Reading a nanobody interface with an abasic site processing protein

The starting design was a 126-residue nanobody modelled against an abasic site processing protein from Bacteroidota, whose sequence here may cover only one domain. All structures and outcomes below were computational predictions, with no experimental check.

Target sequence: MCFQTELSLTYTQLENRFNAMFREGADYKSGKYSGFSHPRTPVIANRDPGTLEMMQWGLIPPWAKDTEIKKYTLNARLETLRSKPSFRDSVNRRCLVAASAFYEWQWLDPKGKKKQKYTLKLPGGEAFGLAGLWNTWTDRDTGEVMDTYTIITTEANELMSRIHNSKKRMPVLIDRGHETDWLENGEMVMQNDRLQATQDSQLTIPGKRTRQSTALK

Starting nanobody: QVQLVESGGGSVQAGGSLRLSCAASGNTRIVDAYGWFRQAPGKEREGVAALETLDGTTYYADSVKGRFTVSLDNAKNTVYLQMNSLKPEDTALYYCAASTLPLLGGLGKLKLYDYWGQGTQVTVSA

The predicted pose of the binder on its target:
Amino acid sequence: MCFQTELSLTYTQLENRFNAMFREGADYKSGKYSGFSHPRTPVIANRDPGTLEMMQWGLIPPWAKDTEIKKYTLNARLETLRSKPSFRDSVNRRCLVAASAFYEWQWLDPKGKKKQKYTLKLPGGEAFGLAGLWNTWTDRDTGEVMDTYTIITTEANELMSRIHNSKKRMPVLIDRGHETDWLENGEMVMQNDRLQATQDSQLTIPGKRTRQSTALK
Amino acid sequence: QVQLVESGGGSVQAGGSLRLSCAASGNTRIVDAYGWFRQAPGKEREGVAALETLDGTTYYADSVKGRFTVSLDNAKNTVYLQMNSLKPEDTALYYCAASTLPLLGGLGKLKLYDYWGQGTQVTVSA
């Protein structure tokens, strides 16, 4: 499951890469994003493909009465999203989620007590669009409007099966030449074969009682 | 939609065992988690055990760890709760529940579960 991404590009580099403009006043900051904090990150939605929109990670479906469901909607499984109550109303609201990397953990033991972090990138650090779905949710009590998204995941390829060995999932990287096709008609042409993995040197050693402590999820 | 039907409840003496079954039918491929809940008279409904369908990961309430086991038979779309070393405080109406969203490291709250069975009574006498 994809819960952490990165954008290392400047404002202008993103606009050039996606041939789109940020809205006036957009508060884009490059860096690492954890889906668990529900950050607003740059996306290109099919409603306006010439615009980089700041949308919140964690899709809120139109029938939701509050925002609590966003904790559970960071990813949508390609195999079932058309039937899932949280996603079925958004299947035609397609987006590209801008990223320059994403992260996964490899389990080094059967219980996942030791994990190896990997950074996944395209060659040369090329930015890419992750396939996503979006929805605009309005709070019925306050009138607050929230633009939200989820990242589509699929069964892992050979590389990602070795890295994300616990659940064997990967996000869908849309081929650069087919980004317009995805947005306009939902044609999904993947470029995941081009992924390169870089090992992070972090290693968790469980069972030692020391003053050091590491919180792992 | 998903329908859930529990069975296997009954009366046992303390120290005994029971196995509850939950038959799932309908569009079960959208279910990401099954949960067992229980409600004793005059108490709030509480989580007992849960299972994630993607990889079989299980979670248990502290009060039942080591005594109860949740499992899934994918071929029969049936969730089981094996209850061993039963105590009088395990007396309750037991419910099977299903969520179309994943559990994130725990049993999940009642609100996470969209589909519910009618319940099966478990009575444990001293």
């Amino acid at each position: 499951m994809c819960f952490q991404t990165e954008l290392s590009l400047t404002y202008t580099q993103l606009e050039n890469r996606f041939n789109a403009m940020f809205r006036e006043g957009a508060d884009y900051k490059s860096g690492k994003y954890s889906g668990f904090s529900h950050p607003r990150t740059p996306v290109i939605a099919n409603r306006d493909p010439g615009t980089l929109e700041m949308m919140q990670w964690g899709l809120i479906p139109p029938w939701a009465k509050d925002t609590e469901i966003k904790k559970y909607t960071l990813n949508a499984r390609l195999e079932t999203l058309r039937s899932k109550p949280s996603f079925r109303d958004s299947v035609n609201r397609r987006c590209l989620v801008a990223a320059s990397a994403f992260y996964e953990w490899q389990w080094l033991d059967p219980k996942g007590k030791k994990k190896q972090k990997y950074t996944l990138k395209l060659p040369g650090g090329e930015a890419f669009g992750l396939a996503g779905l979006w929805n605009t949710w309005t709070d019925r009590d306050t009138g607050e409007v929230m633009d939200t998204y989820t990242i589509i995941t699929t069964e892992a390829n050979e590389l990602m099966s070795r890295i994300h060995n616990s659940k064997k999932r990967m996000p869908v990287l849309i081929d650069r030449g087919h980004e317009t096709d995805w947005l306009e008609n939902g044609e999904m042409v993947m470029q995941n074969d081009r992924l390169q993995a870089t090992q992070d040197s972090q290693l968790t050693i469980p069972g030692k009682r020391t003053r050091q402590s590491t919180a792992l999820k | 939609q998903v329908q859930l039907v529990e069975s296997g409840g009954g009366s046992v003496q303390a120290g005994g065992s029971l196995r509850l079954s939950c038959a799932a039918s309908g569009n079960t491929r959208i279910v990401d988690a099954y949960g067992w809940f229980r409600q004793a008279p005059g108490k709030e409904r509480e989580g007992v055990a849960a299972l994630e369908t993607l990889d079989g990961t299980t979670y248990y309430a502290d009060s039942v760890k080591g005594r109860f086991t949740v499992s899934l038979d994918n071929a029969k779309n049936t969730v089981y709760l094996q209850m061993n070393s039963l105590k009088p405080e395990d007396t309750a109406l037991y419910y099977c529940a299903a969520s179309t969203l994943p559990l994130l490291g725990g049993l999940g709250k009642l609100k996470l579960y969209d589909y519910w069975g009618q319940g099966t009574q478990v009575t444990v006498s001293a």

Residues are numbered sequentially along each chain, not by an antibody scheme. All three binding loops met the target. In CDR1, R29 hydrogen-bonded to target S83 and the backbone of E79, I30 lay against target K84, and D32 formed salt bridges with target R77 and K84. In CDR2, L54 and D55 touched target K167, with D55 also pairing with its charge. In CDR3, T100 rested on target K84 and P85 and made a backbone hydrogen bond to K84, while K111 paired with target D66. Binder L101, L104 and L112 gathered around Y72 on a target helix, with L101 also reaching target I69.

Round 1. Together, T28I and T57I made predicted binding stronger. In CDR2, T57 had only grazed target K167, whereas I57 settled against target W107, a suitable partner for a nonpolar side chain. Binder L101 also gained contacts with target T73 and F87. Position 28 in CDR1 had no lasting contact before or after, but neither mutation was tested alone, so the credit could not be divided. The double mutant became the current lead.

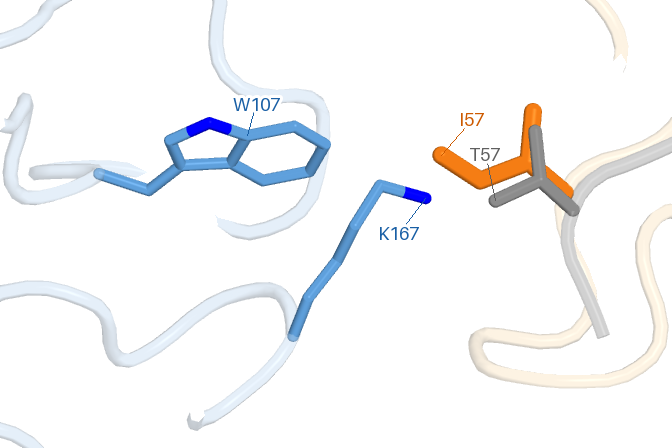
Binder mutation T57I with target W107 and K167, showing the old side chain in gray, the new one in orange and target residues in blue. These views use one predicted model apiece and draw its polar contacts as dashes; the text follows the consensus of the predictions, so the two can differ.

Round 2. In terms of modelled binding, G106D was an improvement over the current lead. This CDR3 glycine had made no stable contact. The aspartate formed a salt bridge with target K71 and both hydrogen-bonded to and leaned on target Y72. Binder K109 also engaged target E68 and Y72. These gains apparently outweighed the loss of a salt bridge between binder E52 and target K167, and the mutation was kept.

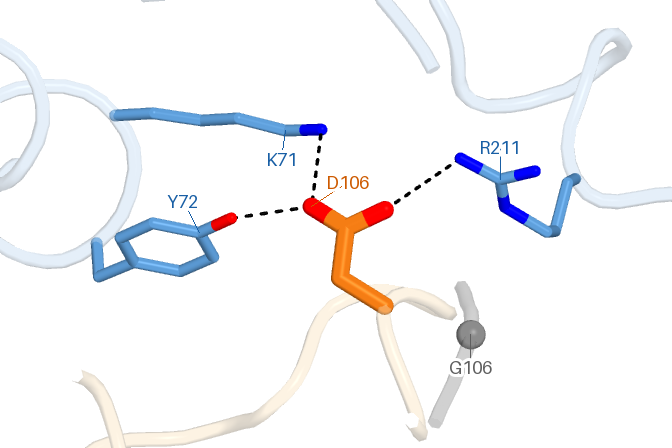
G106D with target K71, Y72 and R211, the old binder overlaid on the new pose.

Round 3. According to the prediction, the L104D variant bound far worse than the current lead. The CDR3 leucine had covered target K71 and Y72, but the aspartate merely brushed target F36. Binder D106 lost its salt bridge to K71, and binder K109 left Y72. A short, charged side chain probably could not replace the nonpolar cover, and it may have repelled nearby D106. Leucine stayed.

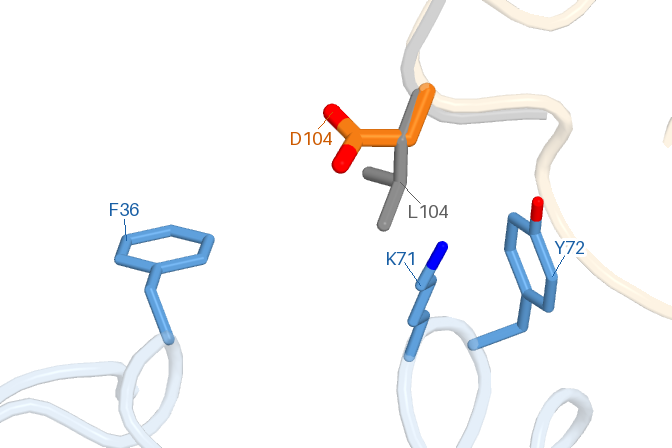
L104D with target F36, K71 and Y72.

Round 4. For R29N with D106Y, expected affinity showed a steep decline from the current lead. In CDR1, N29 gave up the hydrogen bond to the backbone of target E79 and scarcely reached target T80. Binder Y106 still touched target Y72 but made neither of the aspartate's polar bonds. Binder K109 now sat near the like charge of target K71, and binder K111 lost a salt bridge to target E68. Either mutation could have contributed, and both were discarded.

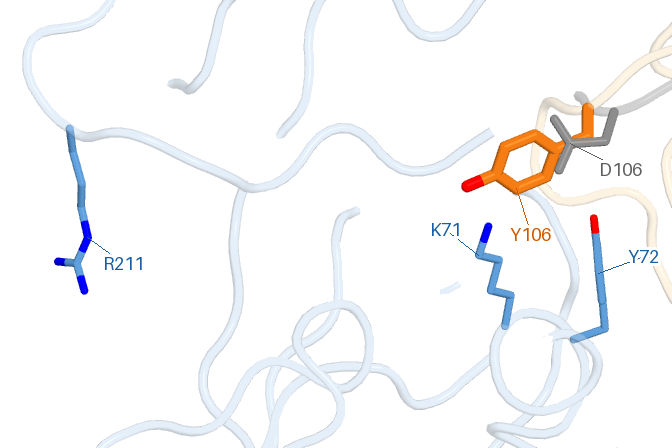
D106Y with target K71, Y72 and R211.

Round 5. L107F made computed binding stronger. Neither side chain at this CDR3 position touched the target consistently. Elsewhere there were only losses: binder K109 left target Y72, and binder K111 separated from target E68. The contacts therefore did not explain the gain. F107 joined I28, I57 and D106 in the current lead.

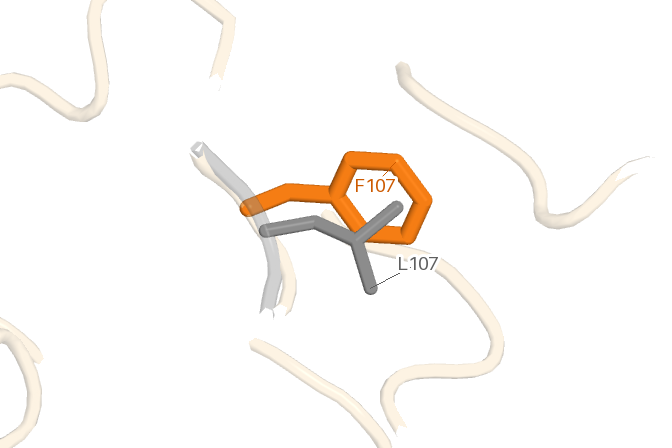
L107F, with no target residue near enough to be drawn.

Round 6. For predicted binding, D55E was a step backward from the current lead. Both acids at this CDR2 position lay against target K167 and formed a salt bridge with it, so the contacts offered no explanation. The longer, more flexible glutamate may have been costlier to hold in place. Aspartate was retained.

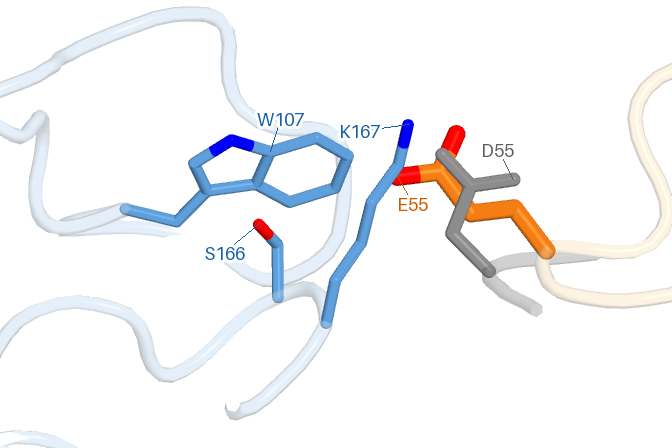
D55E with target W107, S166 and K167.

Round 7. The D106Q variant was predicted to bind less well than the current lead. Glutamine stayed against target Y72 but lost the hydrogen bond to it and, being neutral, could not form the salt bridge with target K71. Binder L104 also slipped off K71. A polar side chain was apparently not enough here, and the mutation was dropped.

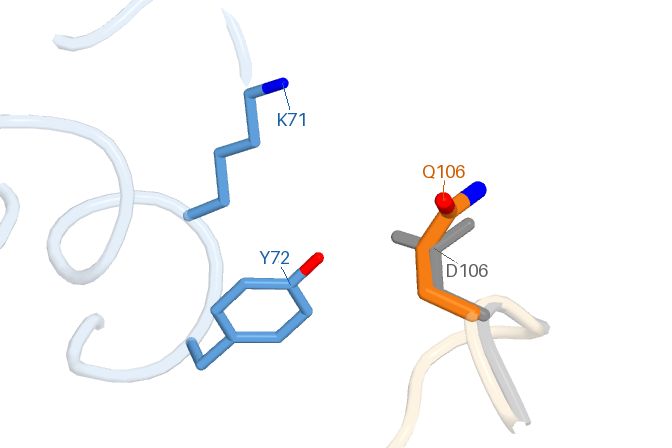
D106Q with target K71 and Y72.

Round 8. With L54F and L112M together, modelled affinity fell far below that of the current lead. In CDR2, L54 had by now no persistent contact, whereas F54 reached target K167 and R169. In CDR3, M112 touched target Y72 as leucine had. However, binder I30 lost target S83, binder L101 lost target T73 and F87, and binder K109 approached the positive charge of target K71. The pair seemed to disturb established packing, although neither mutation could be singled out. Neither was kept.

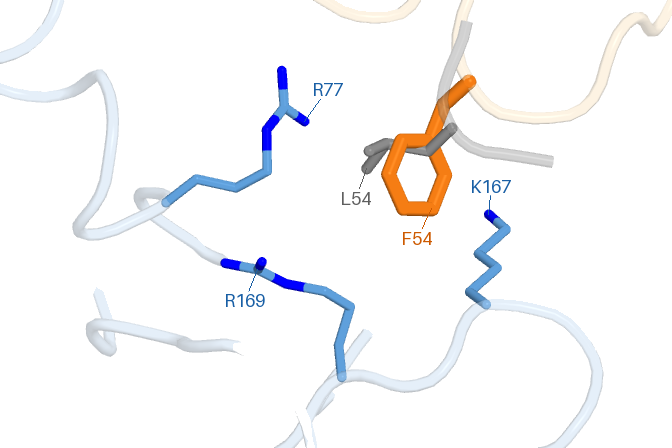
L54F with target R77, K167 and R169.

Round 9. P102L made predicted binding weaker. The CDR3 proline had only skimmed target Y72. Leucine found target M1 instead, while neighboring binder L101 lost target T73. Proline restricts the backbone, so its value may have lain in shaping the loop. It remained in the current lead.

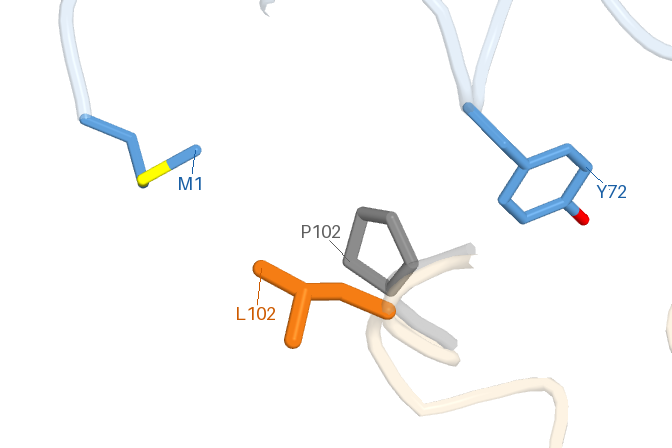
P102L with target M1 and Y72.

Round 10. In terms of computed binding, D106E was a large step backward from the current lead. Glutamate preserved the salt bridge with target K71 and the hydrogen bond to target Y72, but no longer nestled against that tyrosine. Binder L101 lost target I69, T73 and F87, and binder K109 drew close to K71, although binder P102 gained contact with Y72. Keeping the same bonds with one extra methylene probably pushed the loop out of place. The current lead was unchanged.

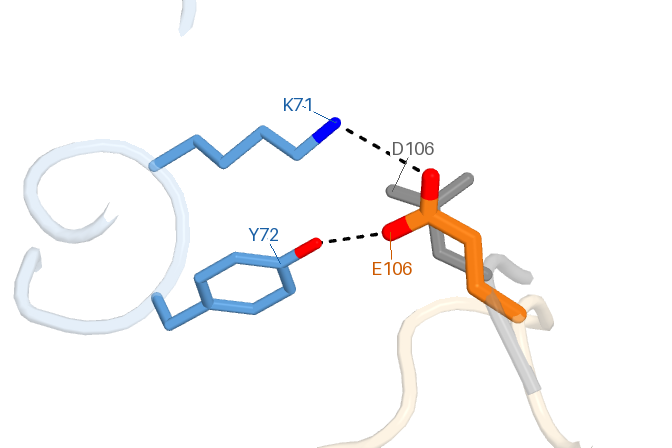
D106E with target K71 and Y72.

Round 11. According to the prediction, the L112F variant bound worse than the current lead. Leucine had touched only target Y72, while phenylalanine also reached target E68 and I69. Binder K111 regained its salt bridge with E68, but binder I30 lost target S83. These mostly added contacts did not readily account for the decline. Leucine was kept.

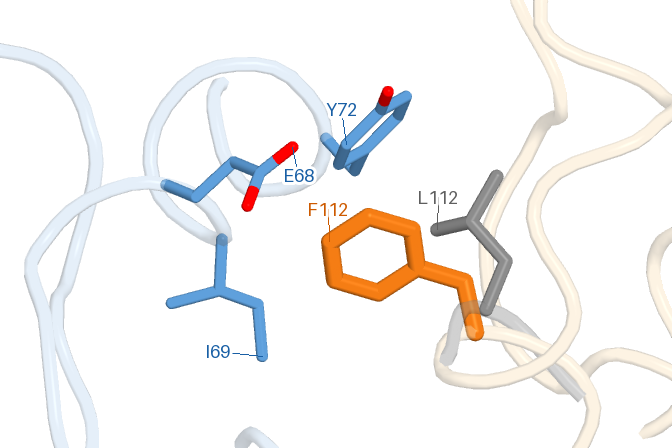
L112F with target E68, I69 and Y72.

Round 12. For D106Y alone, expected affinity dropped sharply from the current lead. Tyrosine lay against target Y72 without the hydrogen bond or the salt bridge to target K71, and binder L104 lost K71 too. A bulky, neutral ring seemed ill suited to this spot and was not adopted. This suggested that D106Y could have sufficed for the decline in round 4, leaving the effect of R29N unknown.

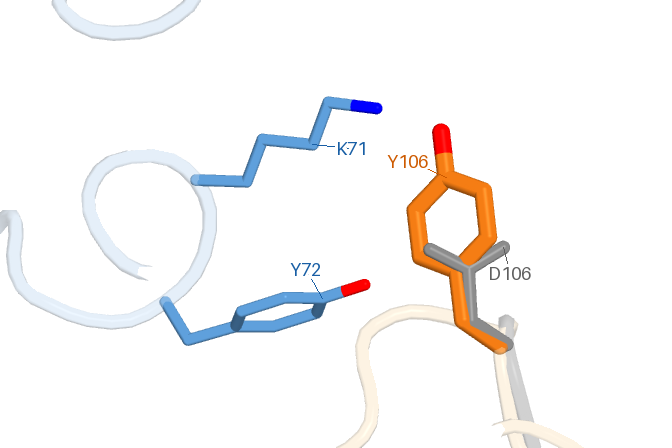
D106Y with target K71 and Y72.

Round 13. D106G, a return to the starting residue, made modelled binding weaker. Glycine hardly reached target Y72 and made neither polar bond. Binder L104 lost target K71 and binder K109 lost target E68, while binder E52 recovered its salt bridge with target K167. The reversal supported round 2, and D106 stayed.

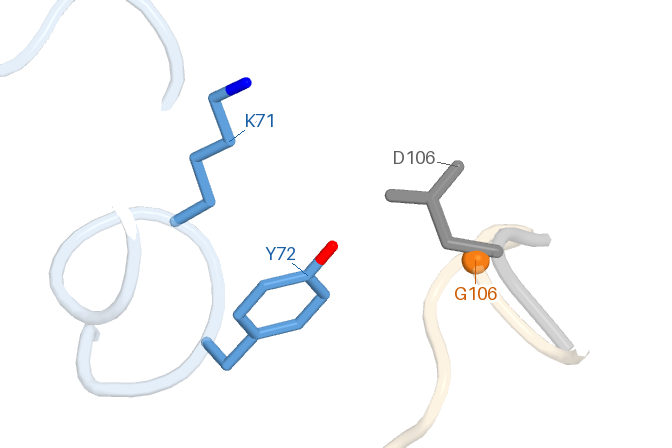
D106G with target K71 and Y72.

Round 14. In predicted binding, L54Y with L104Y was a step back from the current lead. Binder Y54 met target R77, where leucine had lacked a regular partner. Binder Y104 kept target K71 and Y72 and added F3 and F36. The wider contact did not explain the result, and the two effects could not be separated. Both mutations were set aside.

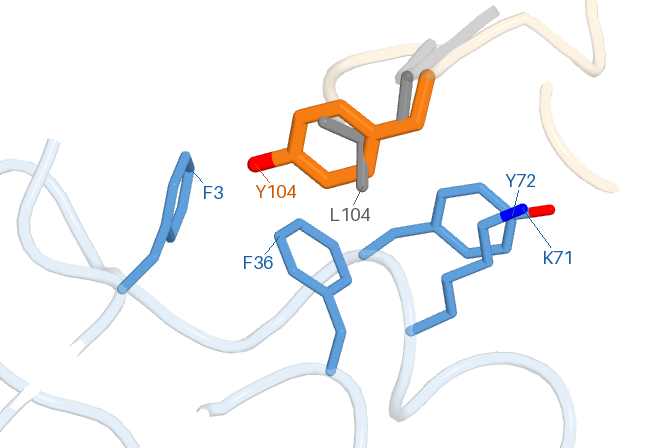
L104Y with target F3, F36, K71 and Y72.

The best design overall was the lead from round 5, carrying T28I, T57I, G106D and L107F. It was predicted to bind far better than the start, and its interface was modelled with confidence.

Final nanobody: QVQLVESGGGSVQAGGSLRLSCAASGNIRIVDAYGWFRQAPGKEREGVAALETLDGITYYADSVKGRFTVSLDNAKNTVYLQMNSLKPEDTALYYCAASTLPLLGDFGKLKLYDYWGQGTQVTVSA

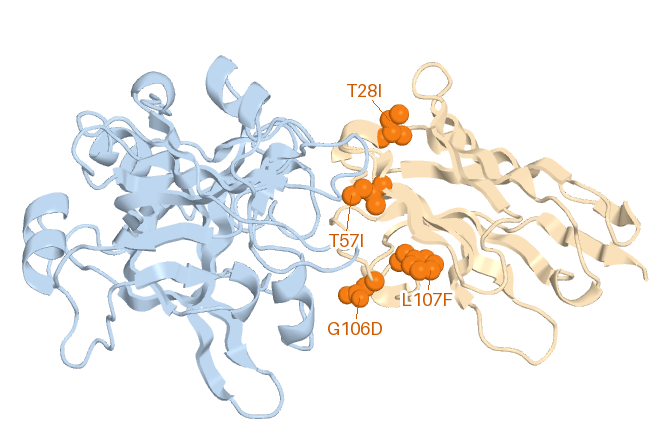
The whole final complex, with the target in pale blue, the binder in pale orange and side chains that differ from the start as orange spheres.

The predictions favored a CDR3 fitted closely around target Y72, with nonpolar leucines at binder 101, 104 and 112 and proline at 102. Position 106 favored aspartate, apparently for both its charge and its short reach: glycine and glutamine did worse, and glutamate and tyrosine much worse. Around this center, binder I30 and T100 held the region around target K84, binder acids D32 and D55 faced target R77, K84 and K167, and binder lysines K109 and K111 faced target E68 and D66. The isoleucines at binder 28 and 57 were favored as a pair, and F107 was favored without an evident contact.

The predictions argued against putting an acid at binder 104, lengthening the aspartates at 55 or 106, or exchanging P102 for leucine. They also disfavored an aromatic ring at 112 and, in the combinations tried, at 54 and 104, even though those larger side chains touched more of the target.